# Minibinder edits against a Sphingomonadales DSBA-like thioredoxin domain-containing protein

The starting design is a 63-residue minibinder that rests its first and third helices and an N-terminal loop against the target, a DSBA-like thioredoxin domain-containing protein from Sphingomonadales. All structures and binding outcomes here are computed, not measured.

Target: MLSIFIDFKSPGSFLALEPTLALASKTGVQIEWLPFSVRPFSIPEEQADETVGERHRRVRAIAQRDMHLHYAAVQGRTMRFAVTAAGSETALAALADMDGDPVPFLRAAFDAYWTEQADLDDEAVVASLLSSLGLAPPDMVSAREKLLSIRAKAEESGIFESPSYVIADQLFVGREHLPWIGSLIEAATVR

Starting design: MKDKPDGPGETMTLEEAIDFARAVLGDRYNEEALKEFLKYVEKHPELSIFDAVAYFIYLFKKR

Modelled complex:
């Protein structure tokens, strides 16, 4: 079992989706997709009186956005950053409550967020995405309670960022660890 | 060189940074610019590869 904690508004989570699916296809590992809300990506505004530290954070943020765009292009995917980031909590709650295979919903919601700037915290928007997949919307009271429970348990386990991977009680932050995770899975199947 | 995965790009290799800089700078990132980037990395061993390429791109665009 490989667990991944994701947020639709996380650029790293968007870029992790297809590589993680490819790992599962290659290794046969079962994946548990878990919601973990993080702060939206933002670039600080340039200020005339910025300190060196403020400039460093802004320069890094610009490079981070450009890096995400570069890797999206390498994957053959479209990715757009809005001036004001939309929320994702309603879509995360739907994921928390989802039965069966979540991958169709993951793909639809990630694409809606990163190509169309869909507000994934709008219940009507999320219901429309689910309907397009033949899925009924969840009871949102129950779904939001499951989301909060998953977050509390994740934080107790040391999760603080998305995407994060957990396998064999080991925590890996970021998709760059996927080759090593693959090696751990293959080593376990040889025993 | 410190290689710690505290955020996006913290494990970036030099080869990835060269490709990244080329993607961002386009035609302006010629052979001379690449030599300048490599010298910048050598001059700043205290920076991660990602920080080095981020600052290099920033300074290059200000020209």
């Amino acid at each position: 079992m490989l667990s991944i904690f994701i947020d639709f508004k996380s650029p790293g989570s968007f870029l992790a989706l297809e590589p993680t699916l490819a790992l599962a296809s290659k290794t046969g590992v079962q994946i548990e997709w878990l919601p973990f809300s993080v702060r939206p990506f933002s670039i600080p505004e340039e200020q005339a009186d910025e300190t060196v530290g403020e400039r460093h954070r802004r320069v890094r943020a610009i490079a981070q956005r450009d890096m995400h765009l570069h890797y999206a292009a390498v994957q053959g995917r479209t990715m757009r950053f809005a001036v004001t980031a939309a929320g994702s909590e309603t879509a995360l709650a739907a994921l928390a409550d989802m039965d069966g295979d979540p991958v169709p919903f993951l793909r639809a919601a990630f694409d809606a967020y990163w190509t169309e700037q869909a507000d994934l915290d709008d219940e009507a928007v999320v219901a429309s995405l689910l309907s397009s997949l033949g899925l009924a919307p969840p009871d949102m009271v129950s779904a939001r309670e499951k989301l909060l429970s998953i977050r509390a348990k994740a934080e107790e386990s040391g999760i603080f960022e998305s995407p994060s991977y957990v396998i064999a009680d080991q925590l890996f932050v970021g998709r760059e660890h996927l080759p090593w995770i693959g090696s751990l899975i293959e080593a376990a199947t040889v025993r | 060189m410190k290689d710690k995965p505290d955020g996006p790009g913290e494990t970036m290799t030099l080869e990835e940074a060269i490709d990244f800089a080329r993607a961002v700078l386009g035609d302006r990132y010629n052979e001379e610019a690449l030599k300048e980037f490599l010298k910048y990395v050598e001059k700043h061993p205290e920076l991660s590869i990602f920080d080095a390429v981020a600052y290099f791109i920033y300074l290059f665009k200000k020209r």

Most contacts fall on one target helix. The binder's Phe20 and Phe50 cover the target's Ala63 and Met67, while its Tyr55 and Tyr58 lie against the target's Val59. The binder's Glu10 and Asp51 form salt bridges with the target's Arg60.

Each round edits the binder and compares it with the reference, the best design so far, initially the starting design.

## Round 1: Ala54Thr

Ala54Thr is computed to be strongly unfavorable. Ala54, in helix 3, only grazes the target's Val59 and Ala63, and with threonine the complex cannot be modelled reliably. There may be little room for a branched side chain.

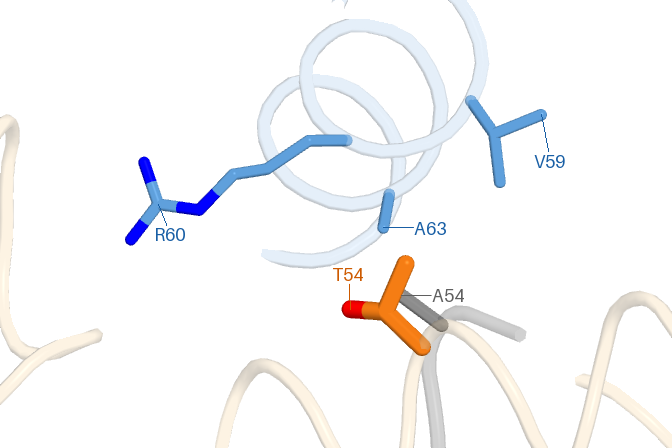
Ala54Thr beside the target's Val59, Arg60 and Ala63, with the old side chain gray, the new one orange and target residues blue. Throughout, dashed lines are the polar contacts of just the one model drawn; the text counts only contacts that most of the models share.

## Round 2: Phe20His

With Phe20His, computed binding goes down sharply. Phe20, in helix 1, lies across the target's Ala63, Asp66, Met67 and His70, whereas the variant finds no dependable placement. A polar ring probably suits the greasy alanine and methionine poorly.

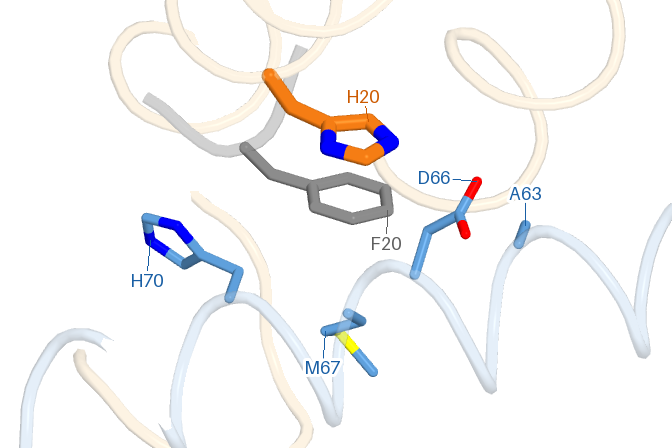
Phe20His with the target's Ala63, Asp66, Met67 and His70.

## Round 3: Tyr58His

Tyr58His is predicted to be tolerated, with no clear gain, so the reference keeps tyrosine. The smaller ring still meets the target's Val59 but leaves its Arg55. The binder shifts, losing the Glu10 salt bridge and bringing its Pro5 against the target's Glu176.

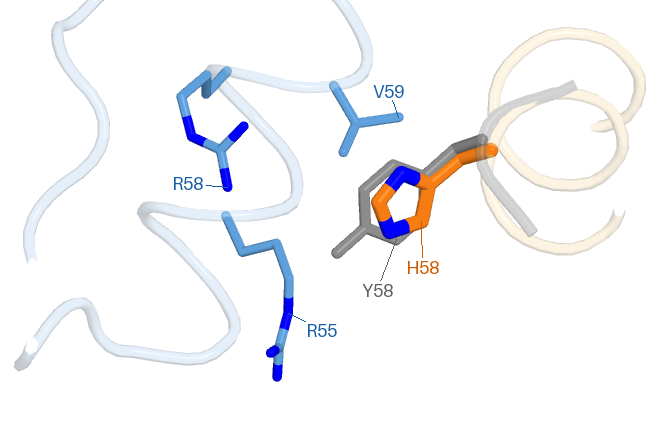
Tyr58His with the target's Arg55, Arg58 and Val59.

## Round 4: Glu10Lys + Phe50Leu + Tyr58Arg

The modelled interaction gets much weaker with Glu10Lys + Phe50Leu + Tyr58Arg, and no reliable complex emerges. Lys10 and Arg58 put positive charge in positions that faced the target's Arg60 and Arg55, and Leu50 shrinks a central contact. Any of these could contribute.

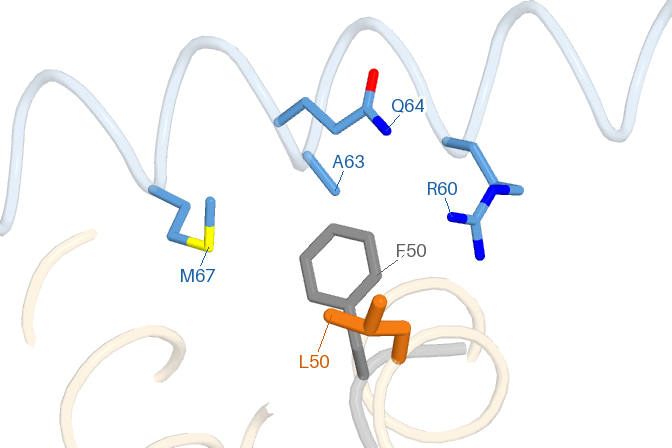
Phe50Leu, with the variant overlaid on the reference pose, near the target's Arg60, Ala63, Gln64 and Met67.

## Round 5: Glu16Arg + Phe20Gln + Phe50Tyr

Glu16Arg + Phe20Gln + Phe50Tyr is expected to reduce affinity greatly. The binder's placement becomes uncertain. Glu16 only brushes the target's Tyr71, so the added polarity at both positions over the target's Met67 is a likelier cause, though no edit is isolated.

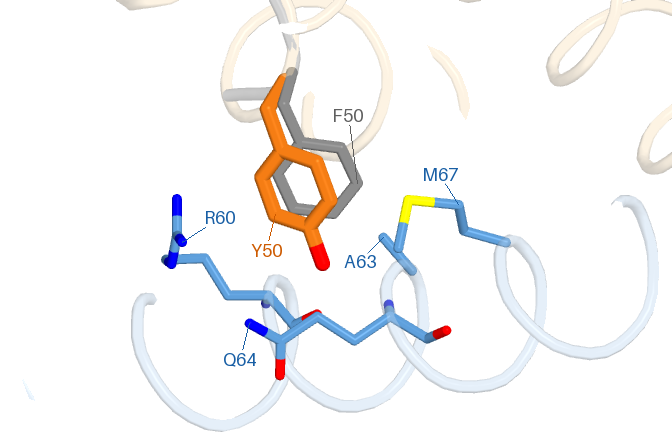
Phe50Tyr, with the variant overlaid on the reference pose, near the target's Arg60, Ala63, Gln64 and Met67.

## Round 6: Asp51Gln

Asp51Gln is predicted to be very damaging. Asp51, in helix 3, touches the target's His56 and pairs with its Arg60. Neutral glutamine keeps only a faint contact with that arginine, suggesting that the charge matters.

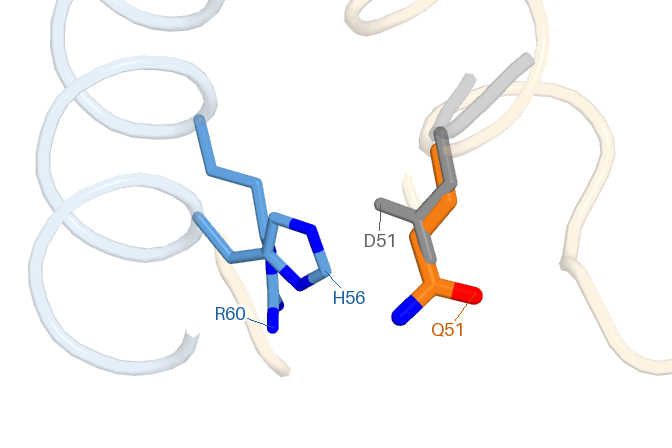
Asp51Gln with the target's His56 and Arg60.

## Round 7: Phe20Tyr

Computed binding goes down steeply with Phe20Tyr. The ring's contacts around the target's Met67 give way to an unreliable model. The added hydroxyl may crowd the site or be buried without a partner.

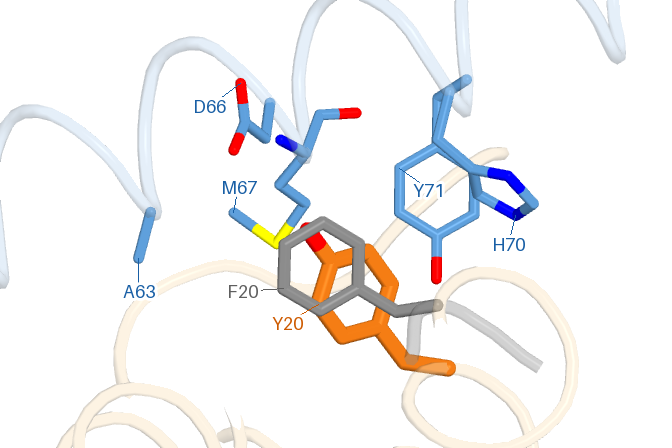
Phe20Tyr with the target's Ala63, Asp66, Met67, His70 and Tyr71.

## Round 8: Asp51Ser + Tyr55His + Tyr58Gln

Asp51Ser + Tyr55His + Tyr58Gln is computed to be highly unfavorable, and no credible arrangement is found. Helix 3 gives up both its charge partner for the target's Arg60 and its large rings over the target's Val59. The lost charge alone might suffice, given round 6.

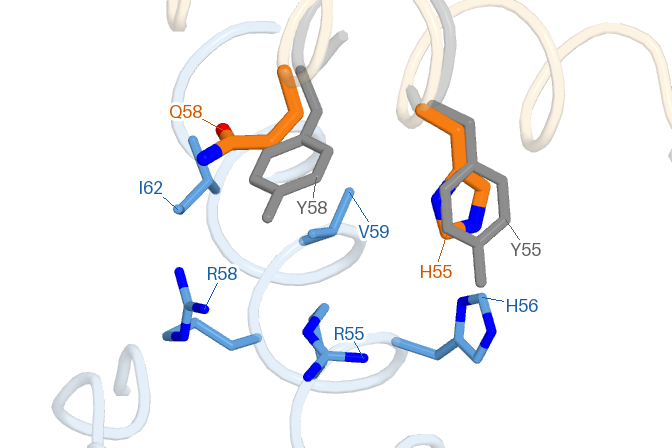
Tyr55His and Tyr58Gln with the target's Arg55, His56, Arg58, Val59 and Ile62.

## Round 9: Glu10Phe + Val24Ile + Tyr58Phe

With Glu10Phe + Val24Ile + Tyr58Phe, the modelled interaction gets weaker. Ile24 and Phe58 keep their predecessors' contacts, while position 10 trades its salt bridge for a backbone hydrogen bond to the target's Glu176. The binder moves, and its Phe20 leaves the target's Ala63. The edits' separate effects are unknown.

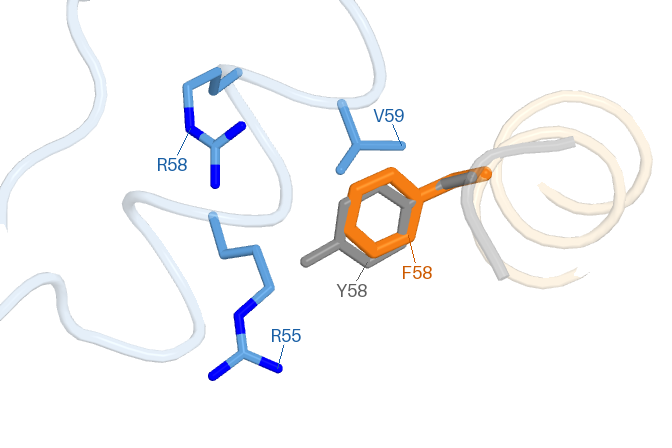
Tyr58Phe with the target's Arg55, Arg58 and Val59.

## Round 10: Val24Gln + Tyr55Ile + Tyr58Phe

Val24Gln + Tyr55Ile + Tyr58Phe is expected to reduce affinity substantially. Gln24 and Phe58 retain the earlier contacts, but Ile55 loses the target's His56 and scarcely reaches its Val59. The binder shifts, shedding the Glu10 salt bridge and some helix 1 contacts. Losing the ring at 55 is a plausible but unproven cause.

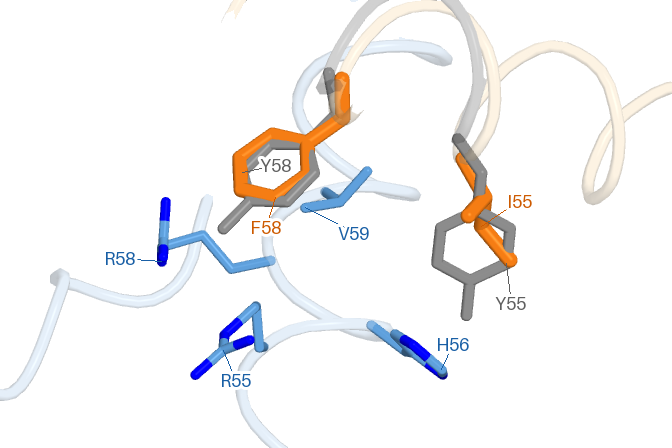
Tyr58Phe and Tyr55Ile with the target's Arg55, His56, Arg58 and Val59.

## Round 11: Ala23Leu

Ala23Leu is predicted to be severely damaging. Both residues touch the target's His70 from helix 1, so the contacts do not explain the loss. The binder does move, perhaps displaced by the extra bulk.

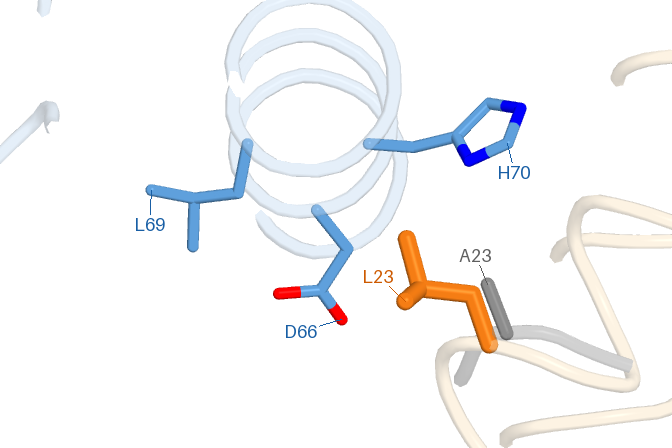
Ala23Leu with the target's Asp66, Leu69 and His70.

## Round 12: Tyr55Phe

Tyr55Phe is computed to be favorable and becomes the reference. The ring loses its hydrogen bond to the target's His56 but stays against His56 and Val59, and now reaches the target's Arg60 too. The binder resettles without its Glu10 salt bridge. Close fit of the ring seems to be worth more than those polar links.

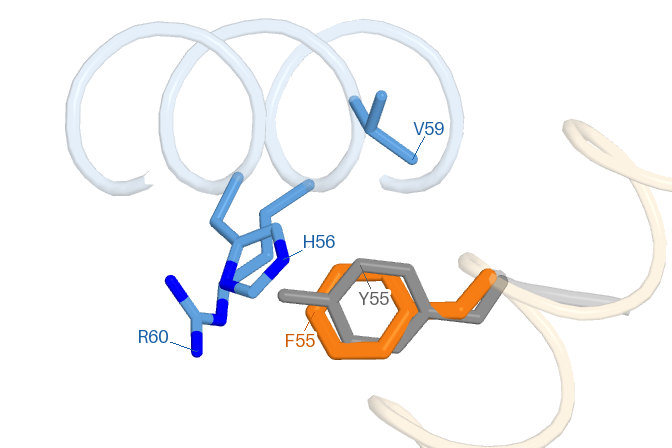
Tyr55Phe with the target's His56, Val59 and Arg60.

## Round 13: Asp51Gln

On the Phe55 reference, Asp51Gln again sends computed binding far down. The salt bridge to the target's Arg60 dwindles to a glancing contact, reinforcing the case for an acid here.

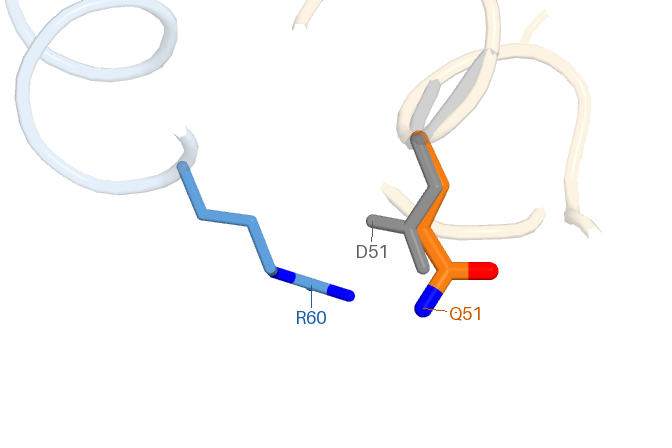
Asp51Gln with the target's Arg60.

## Round 14: Asp6Trp

Asp6Trp is expected to enhance affinity and is carried forward. Asp6, in the N-terminal loop, has no lasting target contact. Tryptophan nestles against the target's Pro19, Arg175, Leu178 and Pro179, with hydrogen bonds to Arg175. The binder's Pro5 also gains a backbone hydrogen bond to the target's Gln75. The large indole appears to anchor the loop on a mostly nonpolar patch.

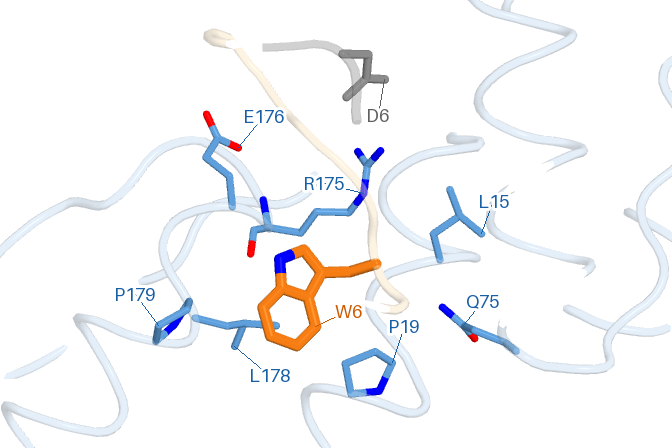
Asp6Trp, with the old binder overlaid on the new pose, near the target's Leu15, Pro19, Gln75, Arg175, Glu176, Leu178 and Pro179.

## Round 15: Lys4Arg + Phe20Leu + Leu59Glu

Lys4Arg + Phe20Leu + Leu59Glu is predicted to be advantageous, and all three edits enter the reference. Leu20 keeps the target's Asp66 and Met67 but not its Ala63, and stays nonpolar, unlike the earlier replacements here. Arg4 skims the target's Tyr71 and Glu176, and Glu59 makes no stable contact. The binder's Val24 gains the target's Asp66, while its Phe50 leaves the target's Met67. No single edit can be credited.

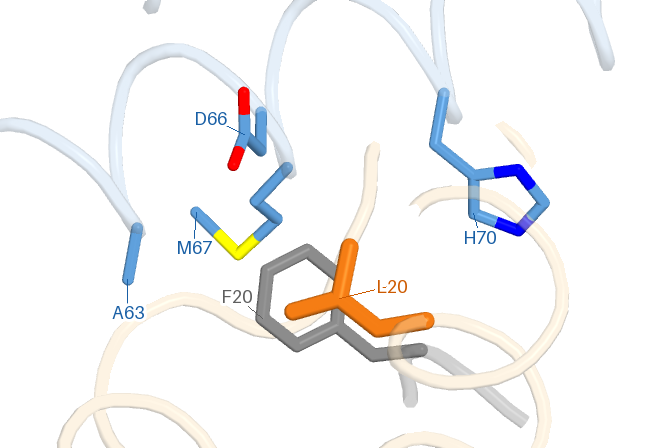
Phe20Leu with the target's Ala63, Asp66, Met67 and His70.

## Round 16: Glu16Val

The modelled interaction gets weaker with Glu16Val. Position 16, in helix 1, stays peripheral, adding only slight contact with the target's Met67. The cost may lie in the loop, which gains backbone hydrogen bonds to the target's Tyr71 but loses those to its Gln75 and Arg175, while the binder's Trp6 leaves the target's Pro19.

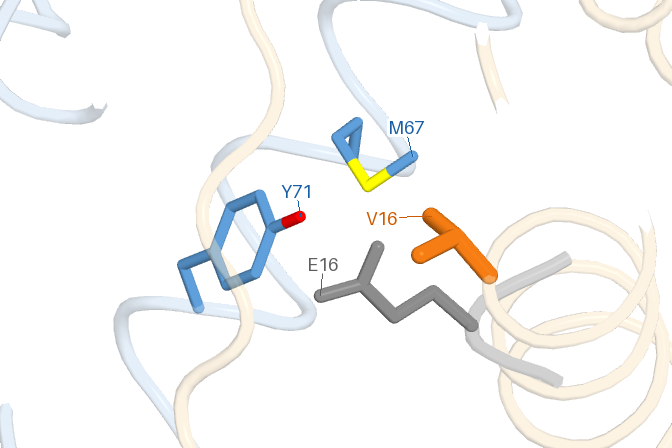
Glu16Val with the target's Met67 and Tyr71.

## Round 17: Pro5Trp

Pro5Trp leaves computed binding about level and is not kept. Position 5 swaps its backbone hydrogen bond to the target's Gln75 for contact with that residue and the target's Pro19. Possibly offsetting any gain, the binder's Trp6 loses the target's Leu178, and its Glu10 nears the like-charged target residue Glu176.

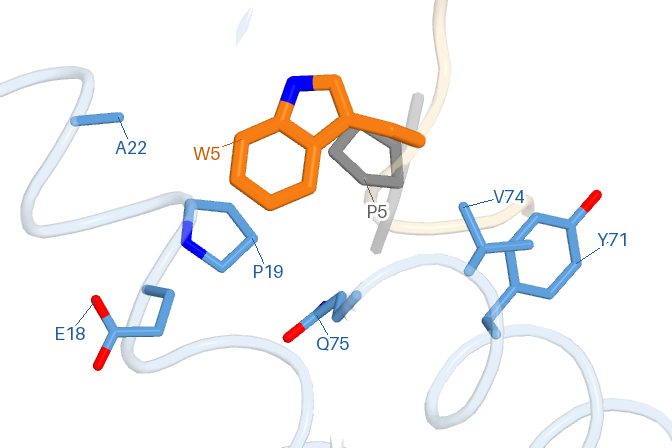
Pro5Trp with the target's Glu18, Pro19, Ala22, Tyr71, Val74 and Gln75.

## Round 18: Pro5Arg + Gly7Leu + Ala54Ile

Pro5Arg + Gly7Leu + Ala54Ile is computed to be very unfavorable, with no trustworthy complex. Replacing the proline and glycine flanking the binder's Trp6 may reshape the loop, and Ile54 adds bulk where threonine already fares badly. The causes cannot be separated.

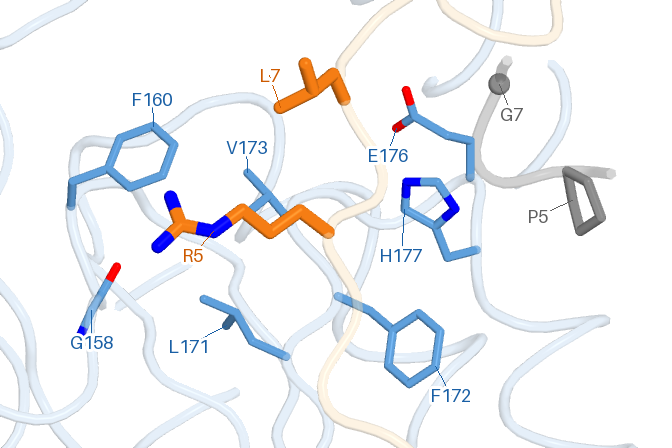
Pro5Arg and Gly7Leu, with the variant overlaid on the reference pose, near the target's Gly158, Phe160, Leu171, Phe172, Val173, Glu176 and His177.

## The final design

The best design comes from round 15 and carries Lys4Arg + Asp6Trp + Phe20Leu + Tyr55Phe + Leu59Glu. Its interface is modelled with confidence, and its predicted binding is far better than the starting design's.

Final design: MKDRPWGPGETMTLEEAIDLARAVLGDRYNEEALKEFLKYVEKHPELSIFDAVAFFIYEFKKR

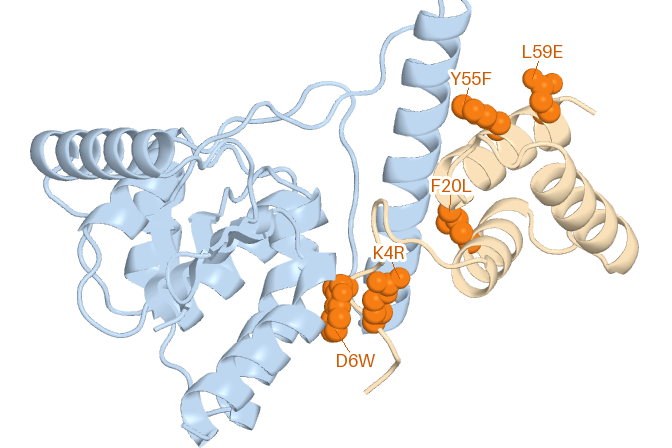
The final complex, with the target pale blue, the binder pale orange and side chains that differ from the start as orange spheres.

## What this target wants from a binder

The predictions favor nonpolar cover along the target helix from His56 to His70: Phe55 over the target's Val59, Phe50 beside its Ala63, and leucine or phenylalanine at binder position 20 against its Met67. They also favor an acid at position 51 facing the target's Arg60, and tryptophan at position 6 on the patch around the target's Pro19 and Leu178.

The binder's Glu10 salt bridge appears dispensable, and position 58 accepts histidine as well as tyrosine. The models argue against neutralizing Asp51, putting polar groups at position 20, enlarging Ala23 or Ala54, and making changes that unsettle the Trp6 loop.